A helical surface rich in charged and polar side chains is a demanding partner, because its groups are already well served by water. A binder must replace the hydrogen bonds it displaces and make use of whatever nonpolar surface is exposed. The VHS domain of Schizosaccharomyces pombe Lsb5 poses this problem here to an antibody Fv. All structures and binding effects are computed, and none is measured.

Target sequence: LTSRDTDDEDLSGIVQLSEAVNLTVTGPREASRTLRKKLKYSTPHEQVRALVILQALIENAGSHFLQNFSDEKLEDRMLQCATNSEYSKPVRKRAIHMIKLWHNDYSNVRGMESMSSLVSRLPQRQSSAS

Starting Fv: VH: QVQLQESGPGLVKPSETLSLTCTVSGFEIEYEHWHWVRQAPGKGLEWLGVINEVRQTTYNTPFTSRLTISVDTSKNQFSLKLSSVTAADTAVYYCARRVFNGFGHWGQGTLVTVSS VL: EIVLTQSPDFQSVTPKEKVTITCRASQSVIYYLHWYQQKPDQSPKLLIKHASESMSGIPSRFSGSGSGTDFTLTINSLEAEDAATYYCQQGLVYPSTFGQGTKLEIK

Modelled complex:
């Protein structure tokens, strides 16, 4: 899985990555595993890039990716990125944003059922009054 | 619920600068891609430009010399400035949020008329 | 720049009939083609993303198909509330572009 620039204004790289991921039945899972390992072991800058790439794939790679990329290990890694103080503040803020985004926009998207439910496992926020 | 609301003057004189603000509620704007789209009366939709989460902008070709899009995260707002306007810039202006590389959330639109 | 050409520009249709709207791209957009509905005095609403994937809450009578350069929006059994203008939009490259629109009216 190739690294991407932190700037995602150029869609050609994500289109190429999406095509590569979708060439095989296991491509989405392999991409997920690579991104999860970057989120576990890499520098904070690379961890932010991995989050950006993951969201770009979720938005662009289509239903094959969405129905096949997630598993319990990726779910747990996202929660760690959002809640574990050993992650840098930029990583934690972006992970929290993505989890809330998935709840808001992806609750009825086939394949995103578990990811869109992660918000219930975040610490309660101060400002979410009805 | 994410809501977008355009605001700004509805009337702008020719040669002046059109300035609009989109206020976002229910969602933080820091990590999203924000677009402006316009629609002249009785005409179709025209994409103007985007600002991404690292504040880089891309503008539609006819507007590259006149258009500025910016973000103010402290106010949860992003803005459009279009300089040197003419009657051809009269349109309903929409702000929009990118979802699935399309536009899943739109403001209600605000008509801006360019007239003396 | 990728030009999107819709057909027809206008169609007057009887309720319960099938309606087909086409969108042709000047270059391949793969499947990064989206369909919007816009009712008078309202903002556009995203109906179909990625050529064929319905957004949440969109009635099943709406479907999309196609890839590459030729795309179709189909409304099976038109309802009165479907009177609107429909646009296609490509999200593959900037500048993002829209088709010129197709206005549907109910007879």
């Amino acid at each position: 899985l190739t690294s991407r620039d932190t700037d995602d204004e150029d869609l050609s790289g994500i289109v190429q990555l999406s095509e590569a991921v979708n060439l095989t039945v296991t491509g989405p899972r392999e991409a997920s595993r690579t991104l999860r390992k970057k989120l576990k072991y890499s520098t904070p800058h690379e961890q932010v890039r991995a989050l950006v790439i993951l969201q770009a794939l979720i938005e662009n790679a289509g239903s094959h990716f969405l129905q096949n990329f997630s598993d319990e290990k990726l779910e747990d890694r996202m929660l760690q990125c959002a809640t574990n103080s050993e992650y840098s503040k930029p990583v934690r803020k972006r992970a929290i944003h993505m989890i809330k985004l998935w709840h808001n926009d992806y609750s009825n998207v086939r394949g995103m059922e578990s990811m869109s439910s992660l918000v219930s496992r975040l610490p309660q926020r101060q400002s979410s009054a009805s | 619920q994410v809501q977008l609301q355009e605001s700004g003057p509805g009337l702008v004189k020719p040669s002046e600068t059109l300035s609009l603000t989109c206020t976002v509620s229910g969602f933080e704007i820091e990590y999203e891609h924000w677009h402006w789209v316009r629609q002249a009366p009785g005409k179709g939709l025209e994409w103007l430009g985007v600002i991404n989460e690292v504040r880089q902008t891309t503008y539609n070709t006819p507007f590259t010399s006149r258009l500025t899009i910016s973000v103010d995260t402290s106010k949860n707002q992003f803005s459009l400035k279009l300089s040197s306007v003419t009657a051809a810039d009269t349109a309903v202006y929409y702000c929009a949020r990118r979802v699935f590389n399309g536009f899943g959330h739109w403001g209600q639109g605000t008509l801006v008329t360019v007239s003396s | 720049e990728i030009v999107l050409t819709q057909s027809p520009d206008f169609q007057s249709v009887t309720p319960k009939e099938k309606v087909t709207i086409t969108c042709r791209a000047s270059q391949s957009v793969i499947y990064y083609l989206h369909w919007y509905q816009q009712k008078p005095d309202q903002s556009p609403k995203l109906l179909i993303k990625h050529a064929s994937e319905s957004m949440s809450g969109i009635p099943s009578r709406f479907s999309g198909s196609g890839s590459g350069t030729d795309f179709t929006l189909t409304i099976n059994s038109l309802e009165a509330e479907d009177a609107a203008t429909y646009y296609c939009q490509q999200g593959l490259v900037y500048p993002s572009t829209f088709g010129q629109g197709t206005k549907l009216e109910i007879k």

Numbering is sequential along each chain. Binder residues are marked VH or VL, and unmarked residues belong to the target. Each variant is built on the baseline, the best design so far.

Judged against the starting Fv, VL Tyr32Phe confers slightly improved predicted binding and becomes the baseline. The ring still rests on Val15 and Asn60 but gives up a hydrogen bond to the Asn60 backbone, suggesting that it matters more than the hydroxyl. A new salt bridge between VH Glu53 and Arg94 may also contribute.

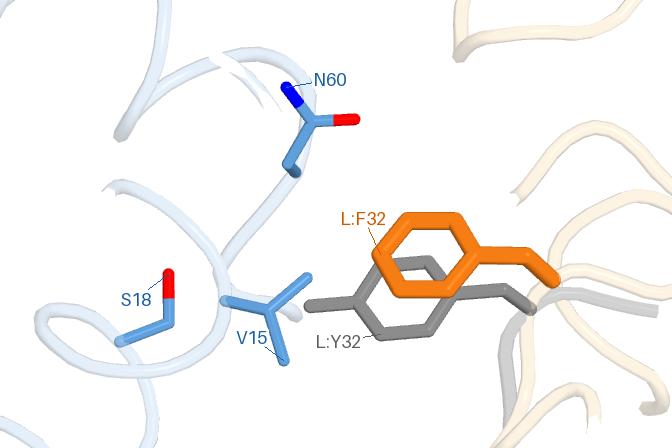
VL Tyr32Phe beside Val15, Ser18 and Asn60, with the old side chain gray, the new one orange and target residues blue. The close-ups each come from a single predicted structure, whose polar contacts are dashed; the discussion ignores those that don't recur across predictions.

VH Gln56Lys with VH Arg98Gln is predicted to bind more weakly than the baseline. The lysine settles against Asp5 and Thr6, while the glutamine, like the arginine before it, only grazes Glu59. VH Glu53 loses Arg94 and approaches the like charge of Asp10, a plausible cost that cannot be assigned to either mutation alone.

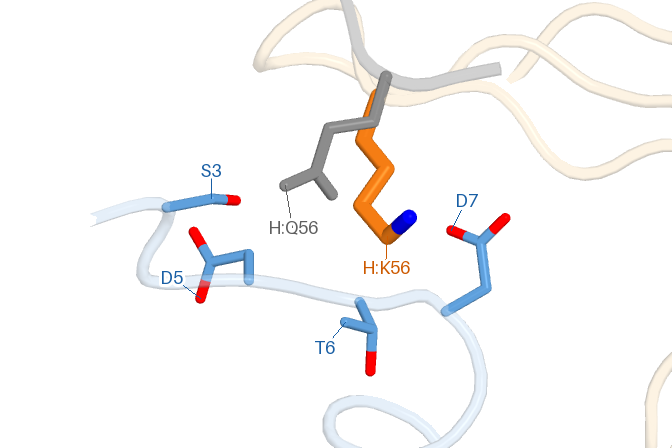
VH Gln56Lys with Ser3, Asp5, Thr6 and Asp7.

Predicted affinity following VH Glu30Ala, VH Glu32Phe and VH His105Arg turns out far lower. In the baseline, VH Glu30 pairs with Lys93, VH Glu32 hydrogen-bonds to His97, and VH His105 hardly reaches Asp105. Removing both carboxylates may be responsible, but the variant cannot be placed reliably on the target.

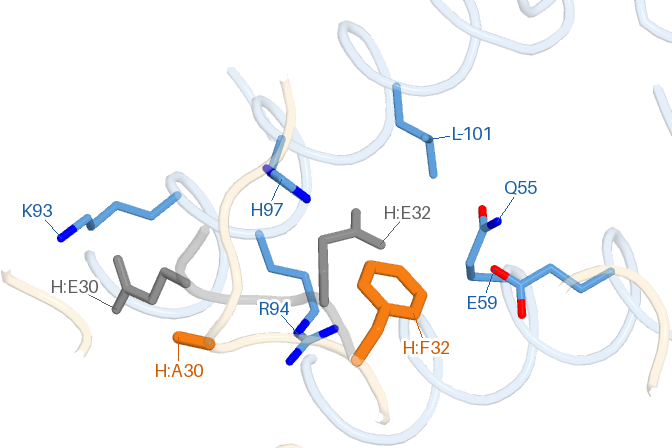
VH Glu30Ala and VH Glu32Phe, with target residues including Lys93, Arg94 and His97.

With VH Val99Arg and VL Tyr31Asn, the modelled hold on the target loosens. The arginine turns marginal contacts with Glu59 and Asp105 into salt bridges. However, the binder shifts, and Asn60 loses its hydrogen bonds to VL Tyr31 and VH Asn101. The new ion pairs apparently do not repay that disruption.

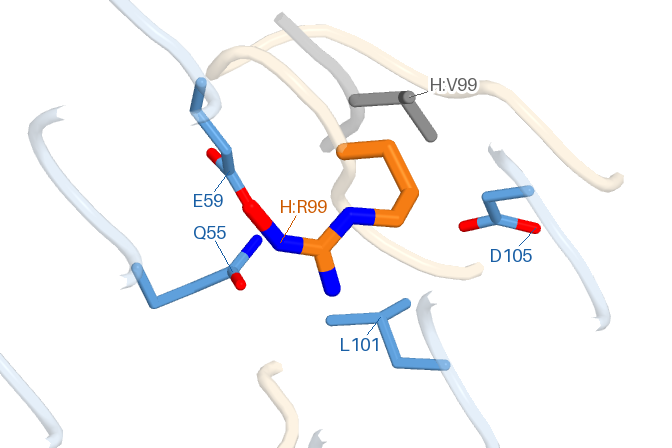
VH Val99Arg with Gln55, Glu59, Leu101 and Asp105.

The net prediction for VH Tyr31Phe, VH Val54Phe and VH Gln56Arg is improved binding, and all three enter the baseline. VH Phe31 keeps the tyrosine's seat on Lys93, Arg94 and His97. VH Phe54 brushes Asp8, Glu9, Val52 and Arg94, where valine had no lasting contact, and VH Arg56 trades a faint touch on Thr6 for a salt bridge to Glu9. A cation suits this acidic stretch, though this variant cannot apportion the credit.

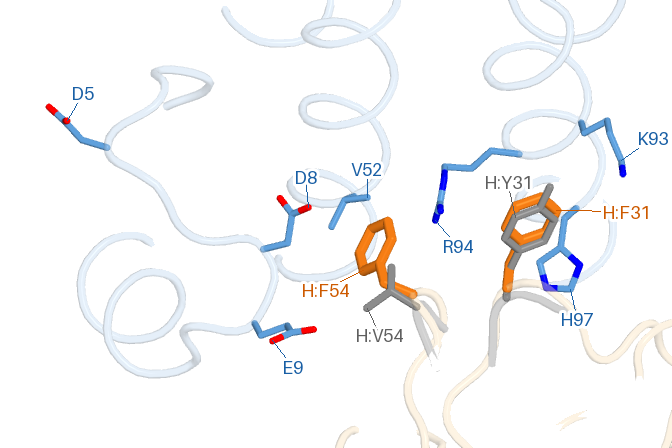
VH Tyr31Phe and VH Val54Phe, with target residues including Asp8, Glu9, Lys93, Arg94 and His97.

VL Phe32Gln leaves the predicted hold looser than the baseline's. Glutamine only skims Val15 and Asn60, which the ring covered, and VL Ile30 also leaves Val15. A flexible amide seems a poor substitute for a broad nonpolar face.

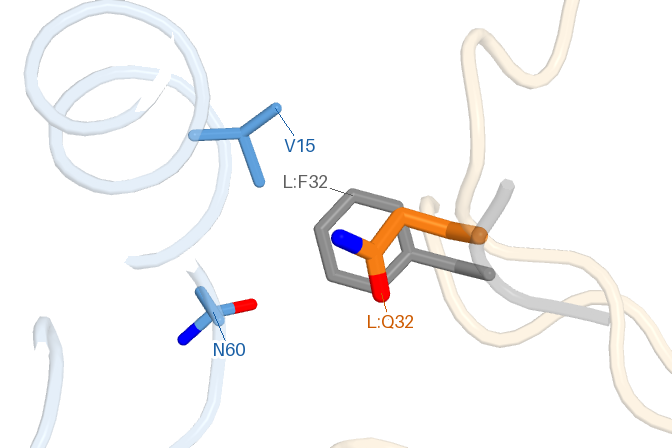
VL Phe32Gln with Val15 and Asn60.

Against the baseline, VL Gly91Ala with VL Ser96Trp confers slightly improved computed binding, and both are kept. The alanine, like the glycine, scarcely meets Leu11, and neither serine nor tryptophan steadily touches the target. Direct contacts do not explain the gain. It may be indirect, since VL Glu53 now lies against Gly62 and Ser63 and hydrogen-bonds to the Ser63 backbone.

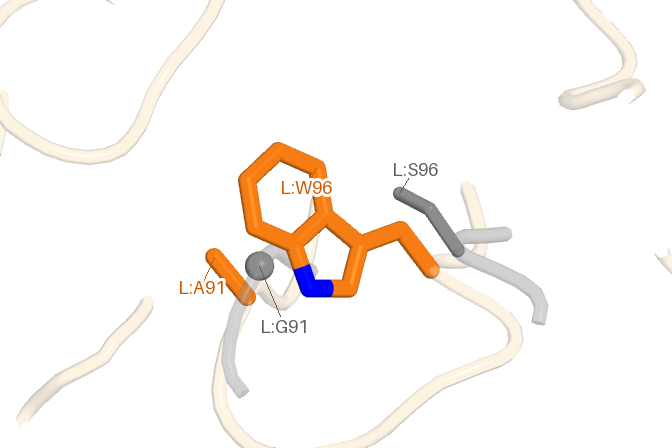
VL Gly91Ala and VL Ser96Trp, with no target residue near enough to draw.

VH Thr58Lys with VL Ser56Asn is predicted to be about equivalent to the baseline and is not retained. Light touches on Glu9 and Asn108, respectively, become closer packing. Contact is lost between VL His50 and Asn60 and between VL Glu53 and Gly62, so gains and losses may cancel.

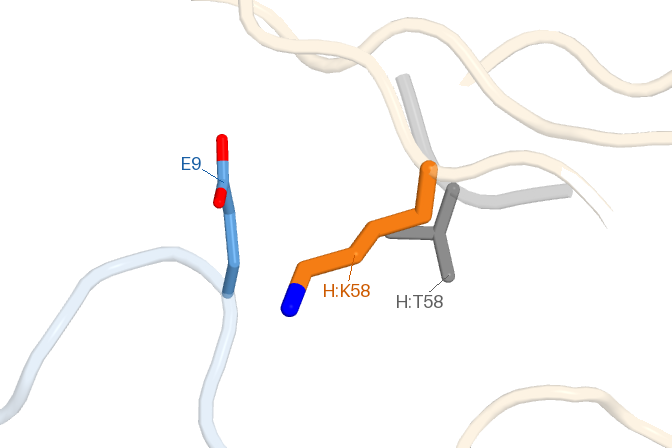
VH Thr58Lys with Glu9.

Computed affinity following VH Arg97Trp and VL Phe32Met turns out lower. Tryptophan lies against Leu101 and Asp105 but cannot replace arginine's salt bridge to that aspartate. Methionine keeps the ring's contact with Val15 and loses Asn60. Either loss could account for the decline.

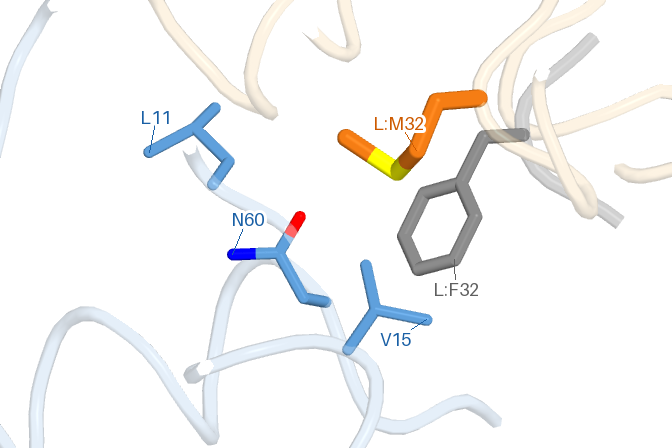
VL Phe32Met with Leu11, Val15 and Asn60.

With VH Arg98Lys and VL Ser56Gln, the predicted hold is essentially unchanged, and the baseline stands. Marginal contacts become a lysine salt bridge to Glu59 and a glutamine hydrogen bond to Asn108. Yet Glu59 loses its bonds to the backbone of VH Phe100 and VH Asn101, so it may merely be exchanging partners.

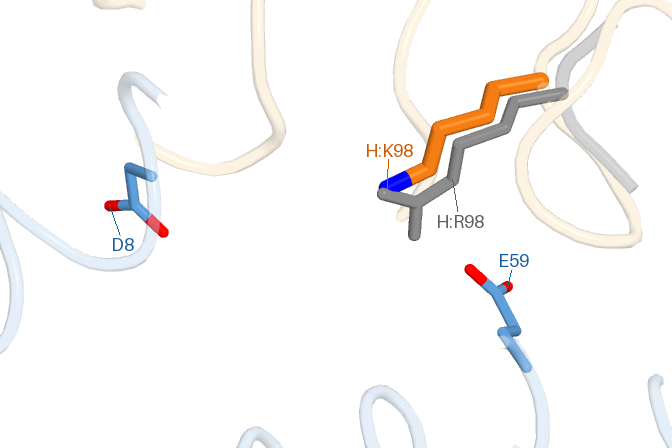
VH Arg98Lys with Asp8 and Glu59.

The verdict on VH Arg98Thr with VL Tyr94Lys is that predicted binding is about the same, and neither is kept. Threonine gives up arginine's slight contact with Asp8 and Glu59, while the lysine swaps tyrosine's packing on Glu9 for a salt bridge to Asp8. The cost of taking charges out of water may offset the new pair.

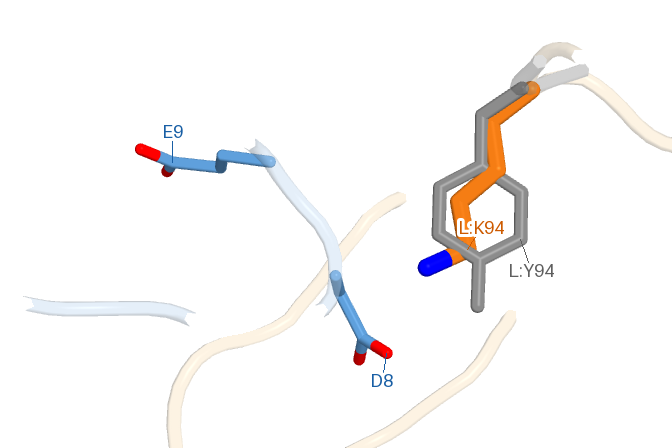
VL Tyr94Lys with Asp8 and Glu9.

VL Val93Ser leaves the modelled hold much as it was and is not carried forward. Neither side chain makes lasting contact with the target, which probably explains the tolerance.

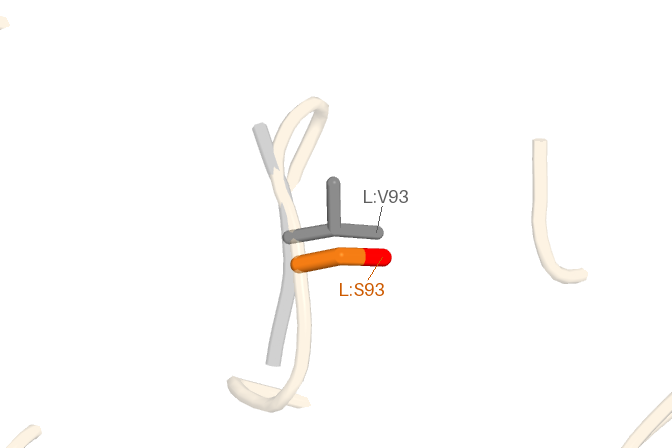
VL Val93Ser, with no target residue close enough to show.

Judged against the baseline, the reversion VH Phe31Tyr confers diminished predicted binding. The ring keeps Arg94 and His97 but leaves Lys93, which also loses its salt bridge to VH Glu30. This isolates one of the three mutations adopted together, and suggests that the hydroxyl disturbs the fit around Lys93.

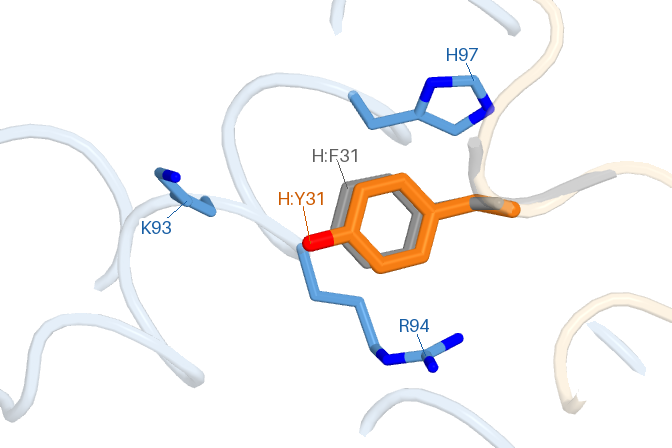
VH Phe31Tyr with Lys93, Arg94 and His97.

VH Phe100Lys is predicted to bind far more weakly than the baseline. Lysine still reaches Tyr106 and Val109 and adds a hydrogen bond to the Asp105 backbone. However, the loop's backbone bonds to Glu59 disappear, as does the pairing of VH Glu30 with Lys93. The ring probably both braces the loop and suits this nonpolar patch better than a charged chain.

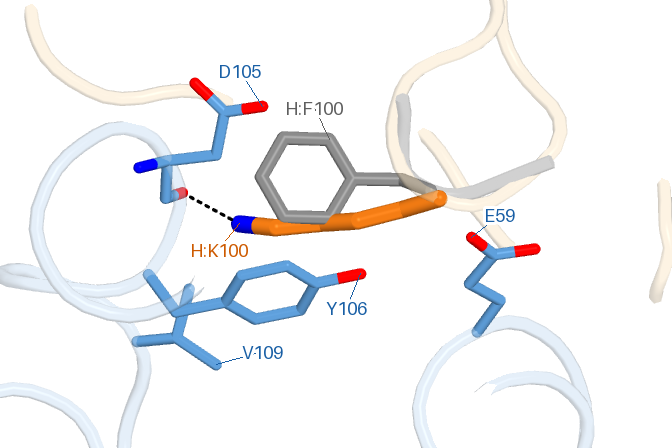
VH Phe100Lys with Glu59, Asp105, Tyr106 and Val109.

Expected affinity following VH Arg98Leu turns out roughly unchanged, so the baseline stays. Leucine finds no steady partner, but arginine only grazed Asp8 and Glu59. The loop's backbone bonds to Glu59 lapse, perhaps offset by new packing of VH Phe100 against Glu59 and Leu66. The positive charge appears dispensable.

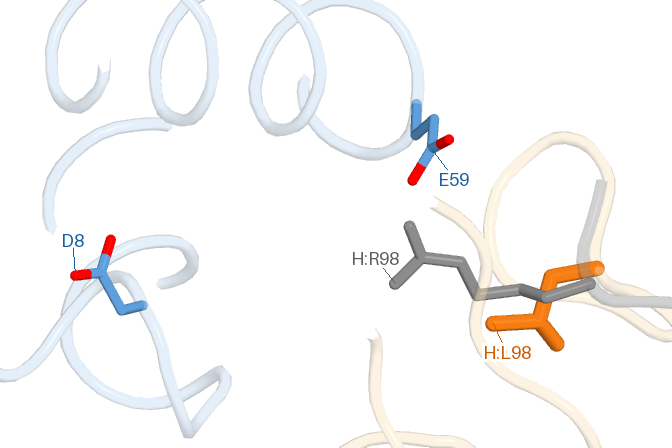
VH Arg98Leu with Asp8 and Glu59.

With VH Phe31Asp, VL Tyr31Asn and VL His50Ser, the predicted hold loosens sharply. The mutations remove the ring lying on Lys93, Arg94 and His97, along with side chains that hydrogen-bond to the backbone of Asn60 and Glu59. Short polar replacements probably cannot fill these roles, although no dependable bound structure emerges and the effects cannot be separated.

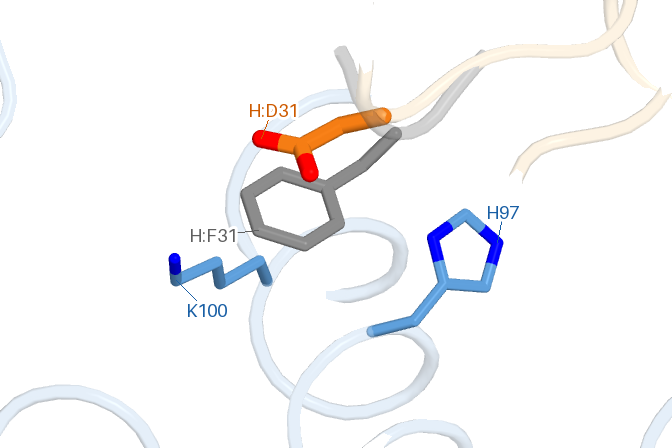
VH Phe31Asp with His97 and Lys100, the old binder laid onto the new pose.

The net prediction for VH Arg98Gln alone is improved binding, and it joins the baseline. A hydrogen bond to Glu59 replaces arginine's glancing contact, and VH Phe100 gains contact with Asp105, although Glu59 loses bonds to VH Phe100 and VL His50. A neutral amide may engage the glutamate at a lower desolvation cost than a cation. Its earlier showing alongside VH Gln56Lys may reflect that partner or the different baseline.

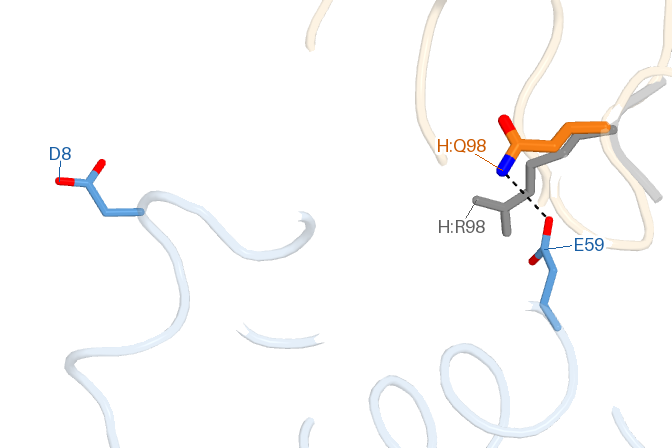
VH Arg98Gln with Asp8 and Glu59.

VL Ile30His leaves the computed hold looser than the baseline's. Isoleucine rests against Glu19, whereas histidine hydrogen-bonds to it and touches Val15. These contacts look favorable and do not explain the decline.

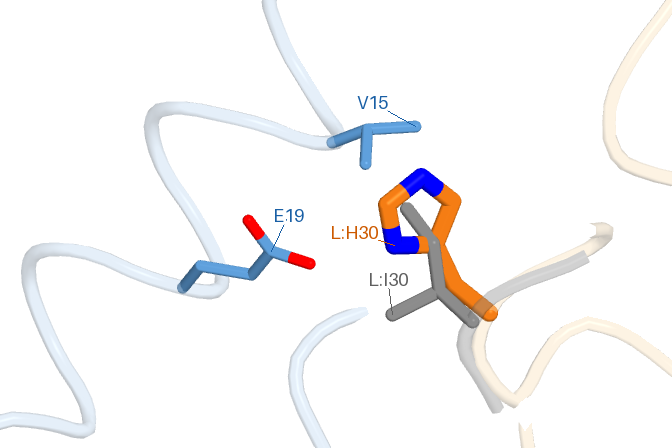
VL Ile30His with Val15 and Glu19.

The best design overall combines VH Tyr31Phe, Val54Phe, Gln56Arg and Arg98Gln with VL Tyr32Phe, Gly91Ala and Ser96Trp. It is predicted to bind far better than the start, with a confidently modelled interface.

Final Fv: VH: QVQLQESGPGLVKPSETLSLTCTVSGFEIEFEHWHWVRQAPGKGLEWLGVINEFRRTTYNTPFTSRLTISVDTSKNQFSLKLSSVTAADTAVYYCARQVFNGFGHWGQGTLVTVSS VL: EIVLTQSPDFQSVTPKEKVTITCRASQSVIYFLHWYQQKPDQSPKLLIKHASESMSGIPSRFSGSGSGTDFTLTINSLEAEDAATYYCQQALVYPWTFGQGTKLEIK

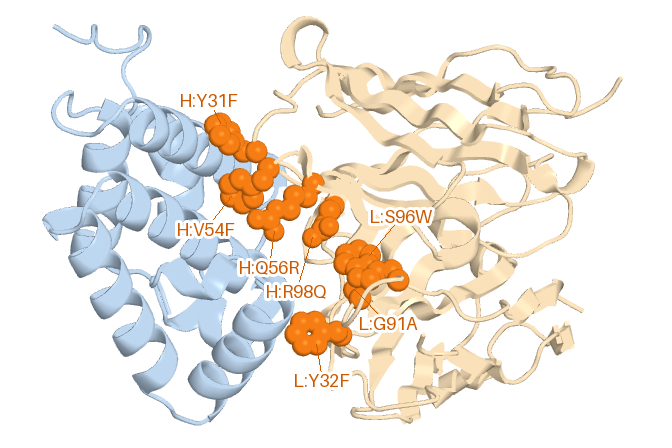
The final complex, with the target pale blue, the binder pale orange and side chains that differ from the start as orange spheres.

For this target, the predictions favor phenylalanine at three positions: VH 31 against Lys93, Arg94 and His97, VH 100 against Tyr106, and VL 32 against Val15 and Asn60. Around these rings, the favored design matches charges, pairing VH Glu30 with Lys93, VH Glu53 with Arg94 and VH Arg97 with Asp105. It also keeps hydrogen bonds from VH Glu32 to His97 and from VH Asn101 and VL Tyr31 to Asn60, though no variant isolates these polar contributions. Glutamine is preferred at VH 98, facing Glu59, and isoleucine over histidine at VL 30.

The predictions argue against adding a hydroxyl to the rings at VH 31 and VL 32, replacing the interface rings with polar or charged chains, and pursuing extra salt bridges at the expense of the existing fit around Glu59 and Asn60.